# Nanobody substitutions against peptide methionine sulfoxide reductase

The target is peptide methionine sulfoxide reductase from Actinomycetes.

Target sequence: MAEPLLDLLARVPTGWSAVRFAGARWGLRRTEAAGGRSVAVYAEELGGSGVVSANVYLTDAGAVLRPCEMPAERVLSFLRGWVPLEGPESRIG

Starting nanobody, numbered sequentially rather than by an antibody scheme: QLQLVESGGGLVQAGGSMRLSCAASRNVGDGRMGWHRQAPGKQRELVAKIIMEYIYYADSVKGRFTISRDNTKNTVYLQMNSLKVEDTAVYYCAAPDSRDFKMYWGQGTQVTVSS

Predicted starting complex, target first:
């Protein structure tokens, strides 16, 4: 059963975070615009080329996911599966 | 749409240095900016990228290349030291547009390292 989009989005901290997803380290960014009615989510594999990108529009009728030229399931899989990095590995150079 | 223009390429002898610049048509802030290269007959490869405070280098250039940026000029730089003939390639700048988060690429700048 799919988790509601709003619940998945609520887990993402504002700004940049270092996270782990599918065995790799990623940079994850949440940016808000239009008084919080538009949320951009962007993630990129730190040591590779994986990318997740989408906008979420918060309307009176609910949240609408708009992936950036990728399947919605790629974005949802990432939003469901990332975990925070902790300790020294949260900074990658 | 976001536009990226690379400059600074040219001919350099092995062991020498060169600095590439990539000017963005709008402020990308602390977002992702990166350098890739493609040598003749090879696939394009990531060389270096910067995302906010996080920096990545490919193993083949680590210790010789330095990426940096100047957000007041919407520009990212690649300082290349101790250049080798195998660094010869077209170097491309890439970044996602903050409006649609699609990856945009510059037209590339040629770097040729002679022995």
């Amino acid at each position: 059963m799919a988790e509601p989009l709003l619940d998945l989005l609520a887990r993402v901290p504002t700004g940049w975070s270092a996270v782990r997803f599918a065995g790799a380290r990623w940079g994850l960014r949440r940016t808000e615009a239009a008084g919080g009615r538009s949320v951009a989510v962007y993630a990129e594999e730190l040591g590779g080329s994986g990318v997740v990108s989408a906008n979420v529009y918060l309307t009176d009728a609910g949240a609408v996911l708009r992936p950036c030229e990728m399947p919605a399931e790629r974005v949802l899989s990432f939003l469901r599966g990332w975990v925070p990095l902790e300790g020294p590995e949260s900074r990658i150079g | 749409q976001l536009q990226l223009v690379e400059s600074g390429g040219g001919l350099v002898q092995a062991g020498g240095s060169m600095r590439l610049s990539c000017a963005a048509s709008r402020n990308v802030g602390d977002g992702r900016m990166g350098w890739h290269r493609q040598a003749p007959g090879k696939q394009r490869e990531l060389v270096a990228k910067i995302i906010m405070e996080y920096i990545y280098y490919a193993d083949s250039v680590k210790g010789r290349f330095t990426i940096s940026r100047d957000n007041t000029k919407n520009t990212v730089y690649l300082q290349m030291n101790s250049l080798k003939v195998e660094d010869t390639a077209v170097y491309y700048c890439a970044a996602p547009d903050s409006r649609d988060f699609k990856m945009y690429w510059g037209q590339g700048t040629q770097v040729t390292v002679s022995s």

All structures and effects on binding described here are computed predictions, not laboratory measurements.

## p.Ile51Ala

The starting design is the first running best. Its Ile51, in CDR2, rests against target Trp16, Glu44 and Leu46, and this mutant trims it to alanine. It seems from the prediction that p.Ile51Ala, when placed in the running best, is unfavorable to binding. The mutant has no reliable placement on the target, plausibly because a methyl group cannot fill the largely nonpolar space that isoleucine occupies. Ile51 stays.

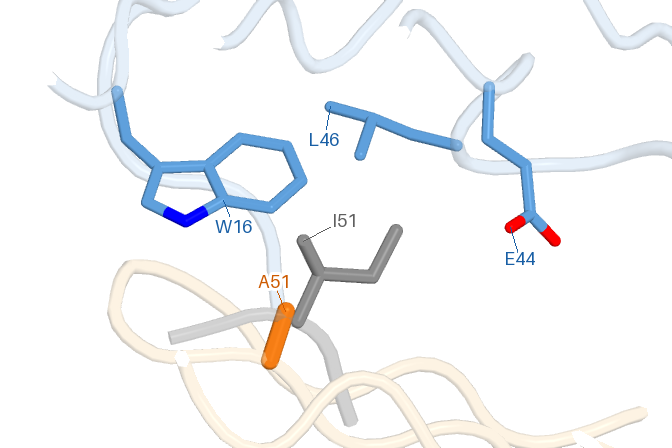
Close-up of p.Ile51Ala laid onto the earlier design's pose, with the old side chain gray, the new one orange and target Trp16, Glu44 and Leu46 blue. These views use one predicted model apiece and draw its polar contacts as dashes; the text follows the consensus of the predictions, so the two can differ.

## p.Tyr54Trp

Binder Tyr54, in CDR2, lies against target Ala18 and Leu46 and becomes the larger tryptophan. Predicted binding for p.Tyr54Trp vs. the running best: about equivalent. The indole keeps those partners and also reaches target Trp26, Gly27, Leu85 and Gly93. Touching more of the target is apparently not enough for a gain, and Tyr54 stays.

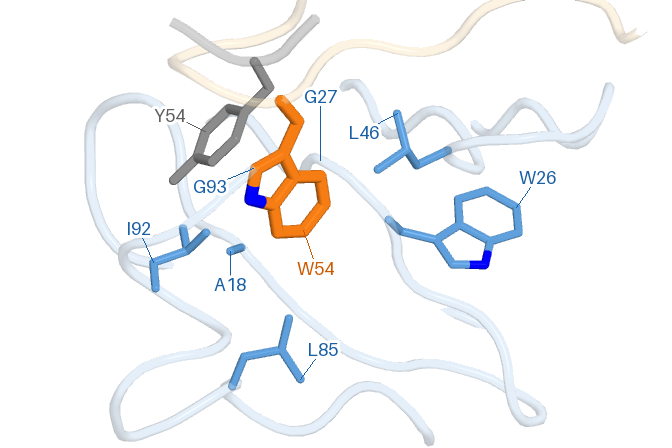
The p.Tyr54Trp site among target residues including Ala18, Trp26, Leu46 and Leu85.

## p.Phe101Ser

In CDR3, binder Phe101 sits against target Ala40 and Tyr42. Small, polar serine replaces it. Under the p.Phe101Ser mutant, interaction with the target is predicted to be disfavored. No dependable binding geometry emerges. The likely cost is the loss of nonpolar surface against the target's tyrosine, and the substitution is dropped.

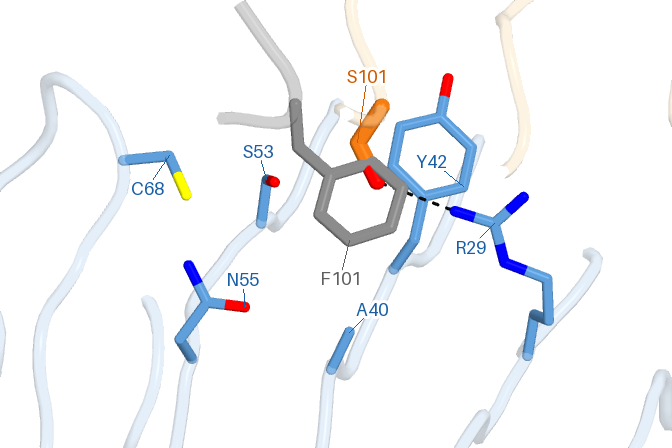
The p.Phe101Ser site with target residues including Ala40, Tyr42, Ser53 and Cys68.

## p.Met52Glu

Binder Met52, in CDR2, leans on target Trp16 and is changed to glutamate. Placed in the running best, p.Met52Glu seems unfavorable to predicted binding. The complex is too uncertain to assign contacts. A carboxylate is costly to strip of water and probably makes a poor partner for the indole face. Met52 remains.

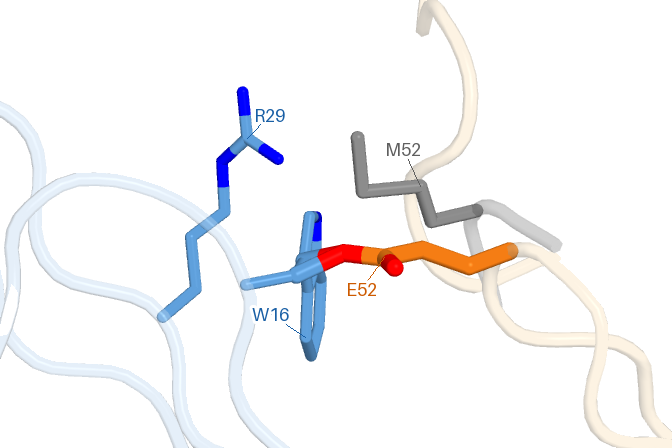
The p.Met52Glu site beside target Trp16 and Arg29.

## p.Ile51Thr

Threonine keeps the branched shape of binder Ile51 but presents a shorter, more polar side chain to target Trp16, Glu44 and Leu46. Computed binding for p.Ile51Thr vs. the running best: weaker. The mutant cannot be positioned with confidence. Branching alone appears insufficient without isoleucine's hydrophobic bulk, so Ile51 is retained.

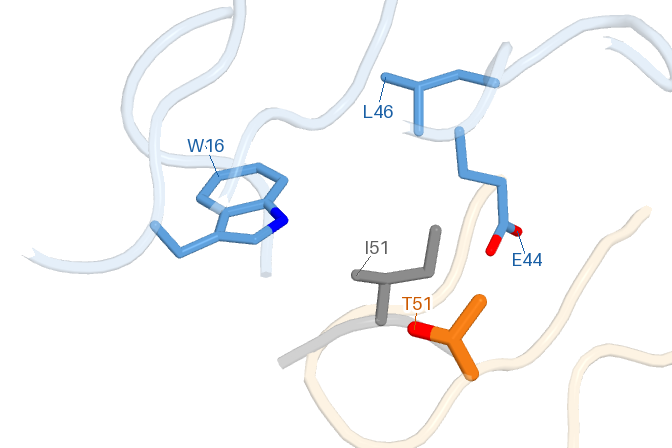
The p.Ile51Thr site with target Trp16, Glu44 and Leu46.

## p.Asp30Glu

Binder Asp30, in CDR1, only grazes target Trp16. Glutamate carries the same charge on a longer arm. Under p.Asp30Glu, interaction with the target is expected to be essentially unaffected. Glu30 finds no lasting partner, so there is probably little lost or gained. The running best keeps Asp30.

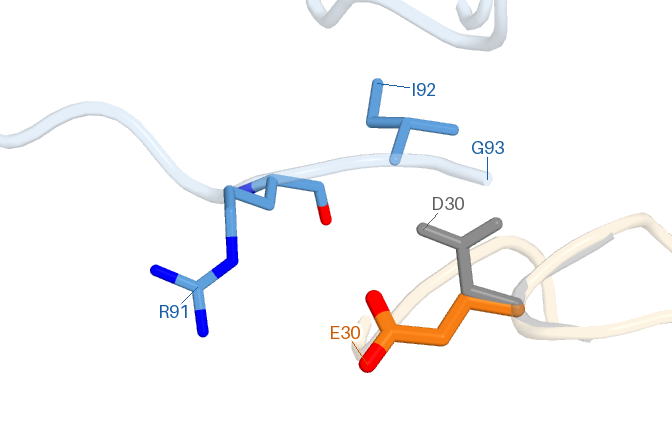
The p.Asp30Glu site, with the old binder laid onto the new pose and target Arg91, Ile92 and Gly93 drawn.

## p.Phe101Leu

Leucine replaces the ring of binder Phe101, which contacts target Ala40 and Tyr42. It seems that p.Phe101Leu is inconsequential for modelled binding. Leu101 meets target Ala40, Ala54 and Cys68, and its backbone hydrogen-bonds to target Ser53. Set beside the serine result, this suggests that nonpolar bulk matters more here than aromaticity. Phe101 stays.

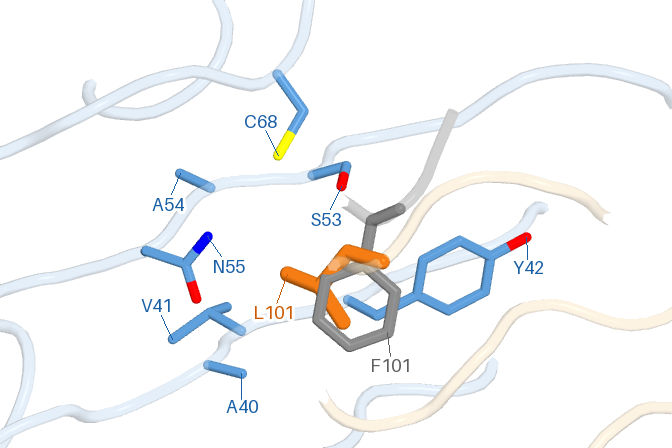
The p.Phe101Leu site with target residues including Ala40, Tyr42, Ser53, Ala54 and Cys68.

## p.Tyr56Phe

Binder Tyr56, in CDR2, lies over target Gly47 in a loop. Phenylalanine removes only its hydroxyl. Predicted binding for p.Tyr56Phe vs. the running best: roughly equivalent. The hydroxyl may be dispensable, but the mutant's placement is uncertain, so contacts cannot confirm that reading. Tyr56 is kept.

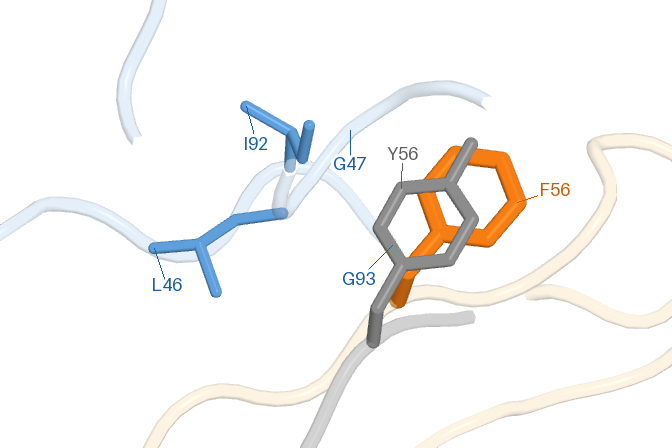
The p.Tyr56Phe site near target Leu46, Gly47, Ile92 and Gly93.

## p.Met52Ala

Binder Met52, the neighbor of target Trp16, is cut back to alanine. Under the p.Met52Ala mutant, the computed interaction is largely unaffected. Ala52 touches target Ile92 instead, while binder Tyr54 loses its contact with target Ala18. Methionine seems to contribute little, which suggests that the glutamate penalty comes from the added charge. The running best is unchanged.

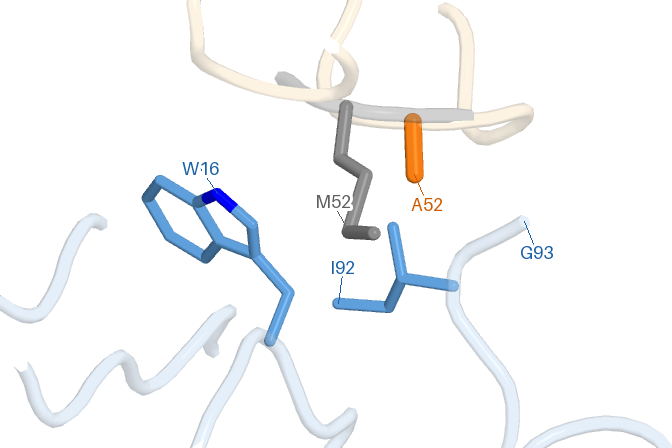
The p.Met52Ala site with target Trp16, Ile92 and Gly93.

## p.Ile51Phe

A phenyl ring now takes the place of binder Ile51 among target Trp16, Glu44 and Leu46. In the running best, p.Ile51Phe appears unfavorable to predicted binding. No trustworthy arrangement of the complex results. Since smaller residues also fare worse, the site probably selects for shape as well as hydrophobicity. Ile51 stays.

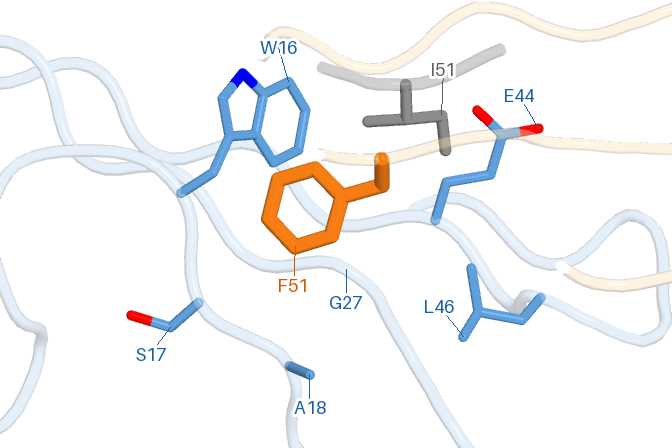
The p.Ile51Phe site among target residues including Trp16, Ala18, Glu44 and Leu46.

## p.Met52His

Histidine puts a flat, polar ring where binder Met52 meets target Trp16. Modelled binding for p.Met52His vs. the running best: stronger. His52 still rests on Trp16, but the nanobody shifts. Binder Asp30 gains a hydrogen bond to target Trp16, binder framework Leu46 reaches target Gly47, and binder Tyr54 meets target Ser17, while binder Phe101 leaves target Ala40. The benefit may come from ring-to-ring contact, the reseating or both. His52 is carried forward.

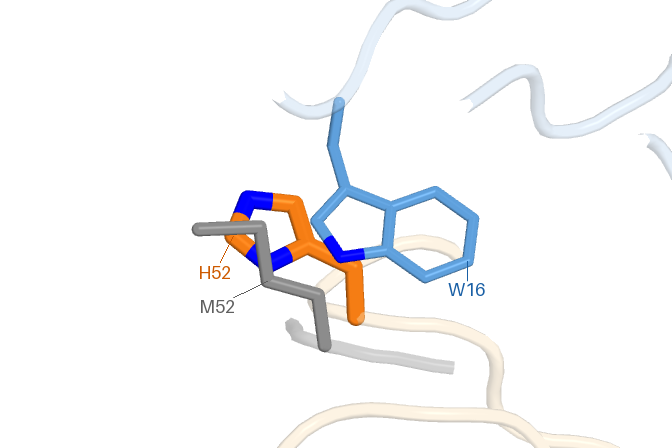
The p.Met52His site beside target Trp16.

## p.His52Ile

The new binder His52, against target Trp16, is exchanged for branched, aliphatic isoleucine. Under p.His52Ile, interaction with the target is predicted to be disfavored. Ile52 touches target Trp16, Ser17 and Ala18, and the nanobody moves again. Binder Tyr54 reaches target Leu85 and binder Phe101 regains target Ala40, but the contacts gained with histidine disappear. This suggests that position 52 matters through how it seats the whole binder. His52 stays.

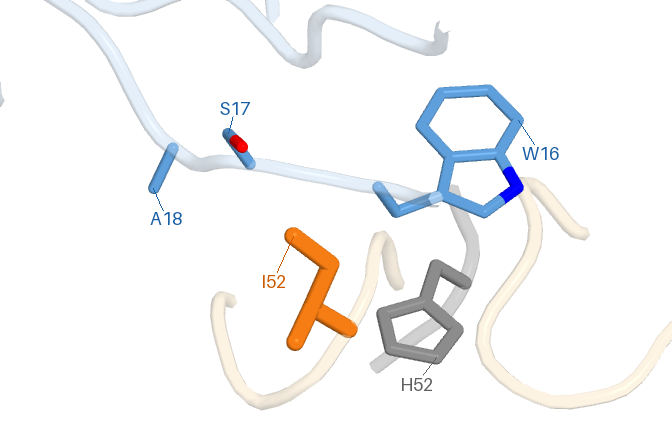
The p.His52Ile site with target Trp16, Ser17 and Ala18.

## p.Pro96Arg

Binder Pro96, in CDR3, touches target Tyr42 in the starting design but has no consistent partner in the running best. It becomes arginine. It seems that p.Pro96Arg is highly favorable to predicted binding. Arg96 lies against target Tyr42, hydrogen-bonds to it and forms a salt bridge with target Glu44. The long cationic side chain probably turns an idle position into an anchor on this acidic stretch of strand. Arg96 joins His52 in the running best.

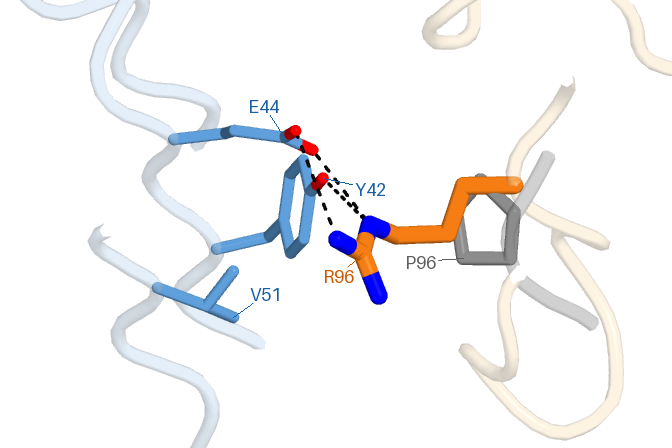
The p.Pro96Arg site with target Tyr42, Glu44 and Val51.

## p.Tyr54Thr

Binder Tyr54 now contacts target Trp16, Ser17, Ala18, Gly27, Leu46 and Ser90, and hydrogen-bonds to the backbone of Ser17 and Ala18. Threonine keeps a hydroxyl but removes the ring. Expected binding for p.Tyr54Thr vs. the running best: much weaker. Thr54 reaches only target Leu46, and the backbone of binder Ile55 loses its hydrogen bonds to target Arg25 and Arg91. The ring likely both covers the surface and holds the hydroxyl within reach of the target strand. Tyr54 remains.

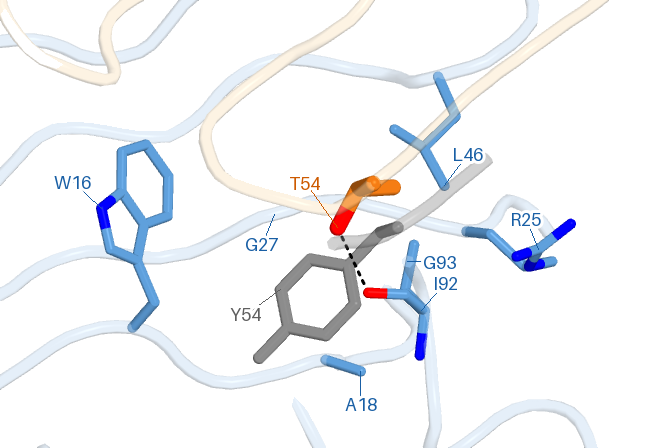
The p.Tyr54Thr site with target residues including Trp16, Ala18, Arg25 and Leu46.

## p.Arg96Glu

This substitution reverses the charge of binder Arg96, which engages target Tyr42 and Glu44. Under the p.Arg96Glu mutant, interaction is predicted to be strongly disfavored. The nanobody has no well-defined position on the target. Trading a salt bridge for repulsion from Glu44 is the likely cause, and Arg96 stays.

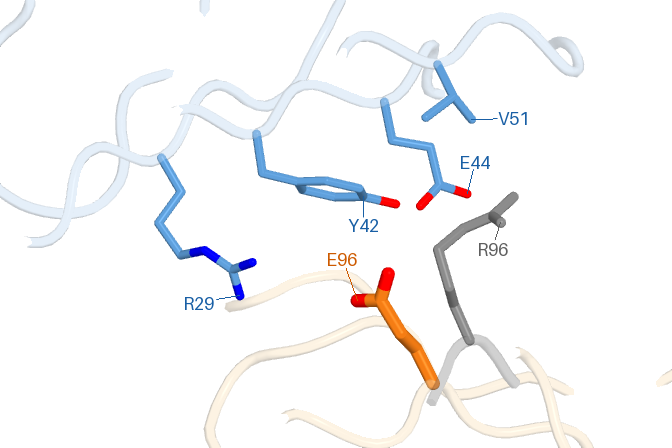
The p.Arg96Glu site with target Arg29, Tyr42, Glu44 and Val51.

## p.Tyr54Trp, revisited

Tryptophan again replaces binder Tyr54, which this time is hydrogen-bonded to the backbone of target Ser17 and Ala18. Placed in the present running best, p.Tyr54Trp seems unfavorable to computed binding. Trp54 retains much of the packing but bonds to the backbone of target Glu89 instead. Binder Ile55 loses its bonds to target Arg25 and Arg91, and binder Leu46 leaves target Gly47. The once neutral swap probably costs more because tyrosine now has specific hydrogen bonds to lose. Tyr54 is kept.

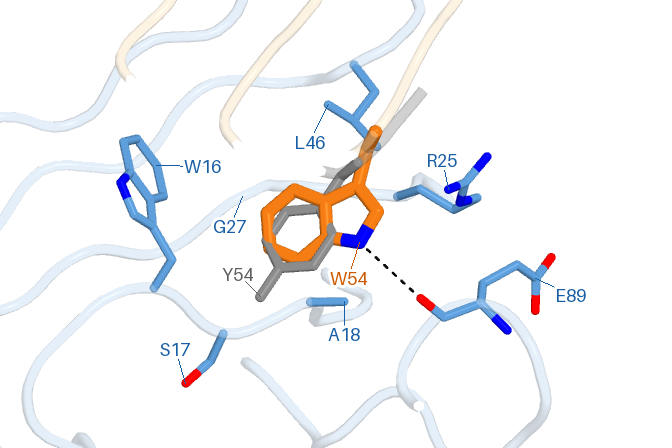
The p.Tyr54Trp site with target residues including Trp16, Ser17, Ala18 and Glu89.

## p.Ile51Gly

Glycine removes the entire side chain of binder Ile51 from its place against target Trp16, Glu44 and Leu46. Predicted binding for p.Ile51Gly vs. the running best: far weaker. No credible docking geometry remains. An unfilled hydrophobic site, perhaps with a looser CDR2 backbone, would fit this result and the other substitutions here. Ile51 stays.

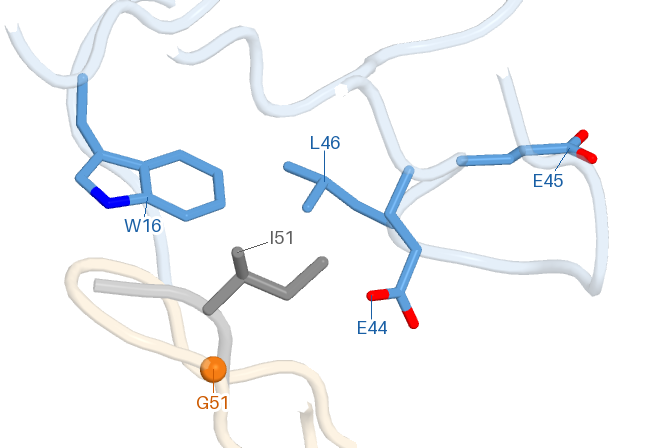
The p.Ile51Gly site with target Trp16, Glu44, Glu45 and Leu46.

## p.Arg32Gly

Binder Arg32, in CDR1, lies against target Glu44 and forms a salt bridge with it. It is reduced to glycine. Under p.Arg32Gly, interaction with the target is predicted to be favored. Gly32 hydrogen-bonds to Glu44 through its backbone, binder Lys49 gains packing against that glutamate, and binder Asp30 meets target Arg29 in a salt bridge. Meanwhile binder Arg96 lets go of target Tyr42, and Lys49 loses its bond to the backbone of target Leu46. With Lys49 and Arg96 already near Glu44, removing Arg32 may relieve crowding of positive side chains. Gly32 is carried forward.

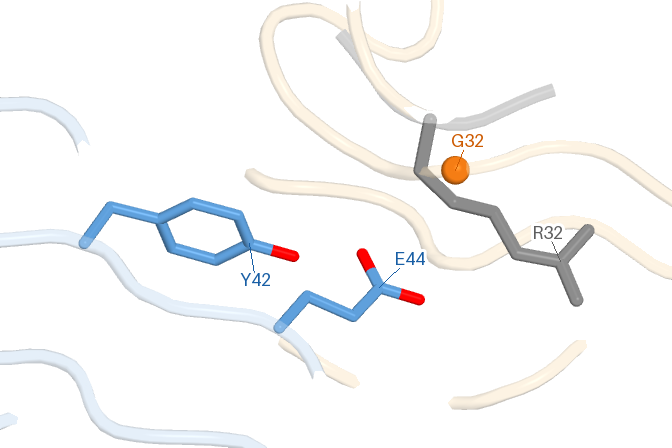
The p.Arg32Gly site with target Tyr42 and Glu44.

## The resulting design

The overall best is p.Arg32Gly/p.Met52His/p.Pro96Arg. It is predicted to bind far better than the starting nanobody, and its interface is modelled with confidence.

Final sequence: QLQLVESGGGLVQAGGSMRLSCAASRNVGDGGMGWHRQAPGKQRELVAKIIHEYIYYADSVKGRFTISRDNTKNTVYLQMNSLKVEDTAVYYCAARDSRDFKMYWGQGTQVTVSS

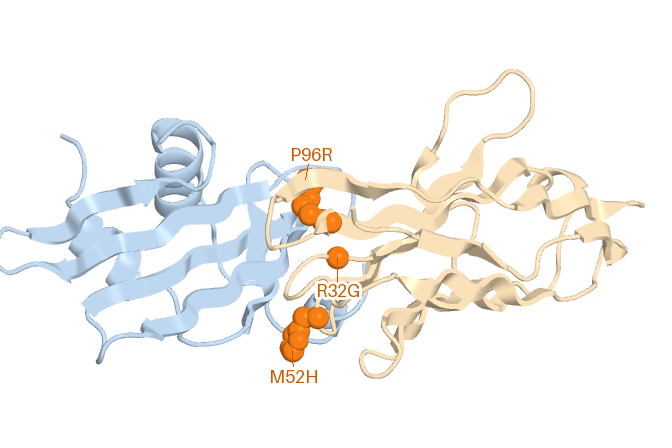
The whole final complex, with the target pale blue, the binder pale orange and the side chains that differ from the start as orange spheres.

## What this target wants from a binder

The predictions favor a closely fitted CDR2 over target Trp16 and Leu46. At binder position 51 they prefer isoleucine to the smaller, polar and aromatic alternatives tried. Histidine does best at 52, apparently by reseating the binder. In that seating, position 54 favors tyrosine, which combines ring packing with hydrogen bonds to the backbone of target Ser17 and Ala18 and seems to support the backbone bonds of binder Ile55.

Around target Glu44, the predictions favor positive charge with room to fit. Binder Arg96 and Lys49 supply salt bridges, while Gly32 offers its backbone, although glycine is tested only with Arg96 present. Binder Asp30 and Glu53 pair with target Arg29 and Arg91, respectively. The roles of Lys49 and Glu53 rest on modelled contacts alone, since neither is varied. Binder position 101 favors a sizable hydrophobic residue, with phenylalanine and leucine comparable in the starting design.

The predictions argue against glutamate at binder positions 52 and 96, serine at 101, and replacing Ile51 or the hydrogen-bonded Tyr54. They also give no reason to choose a side chain merely because it touches more of the target.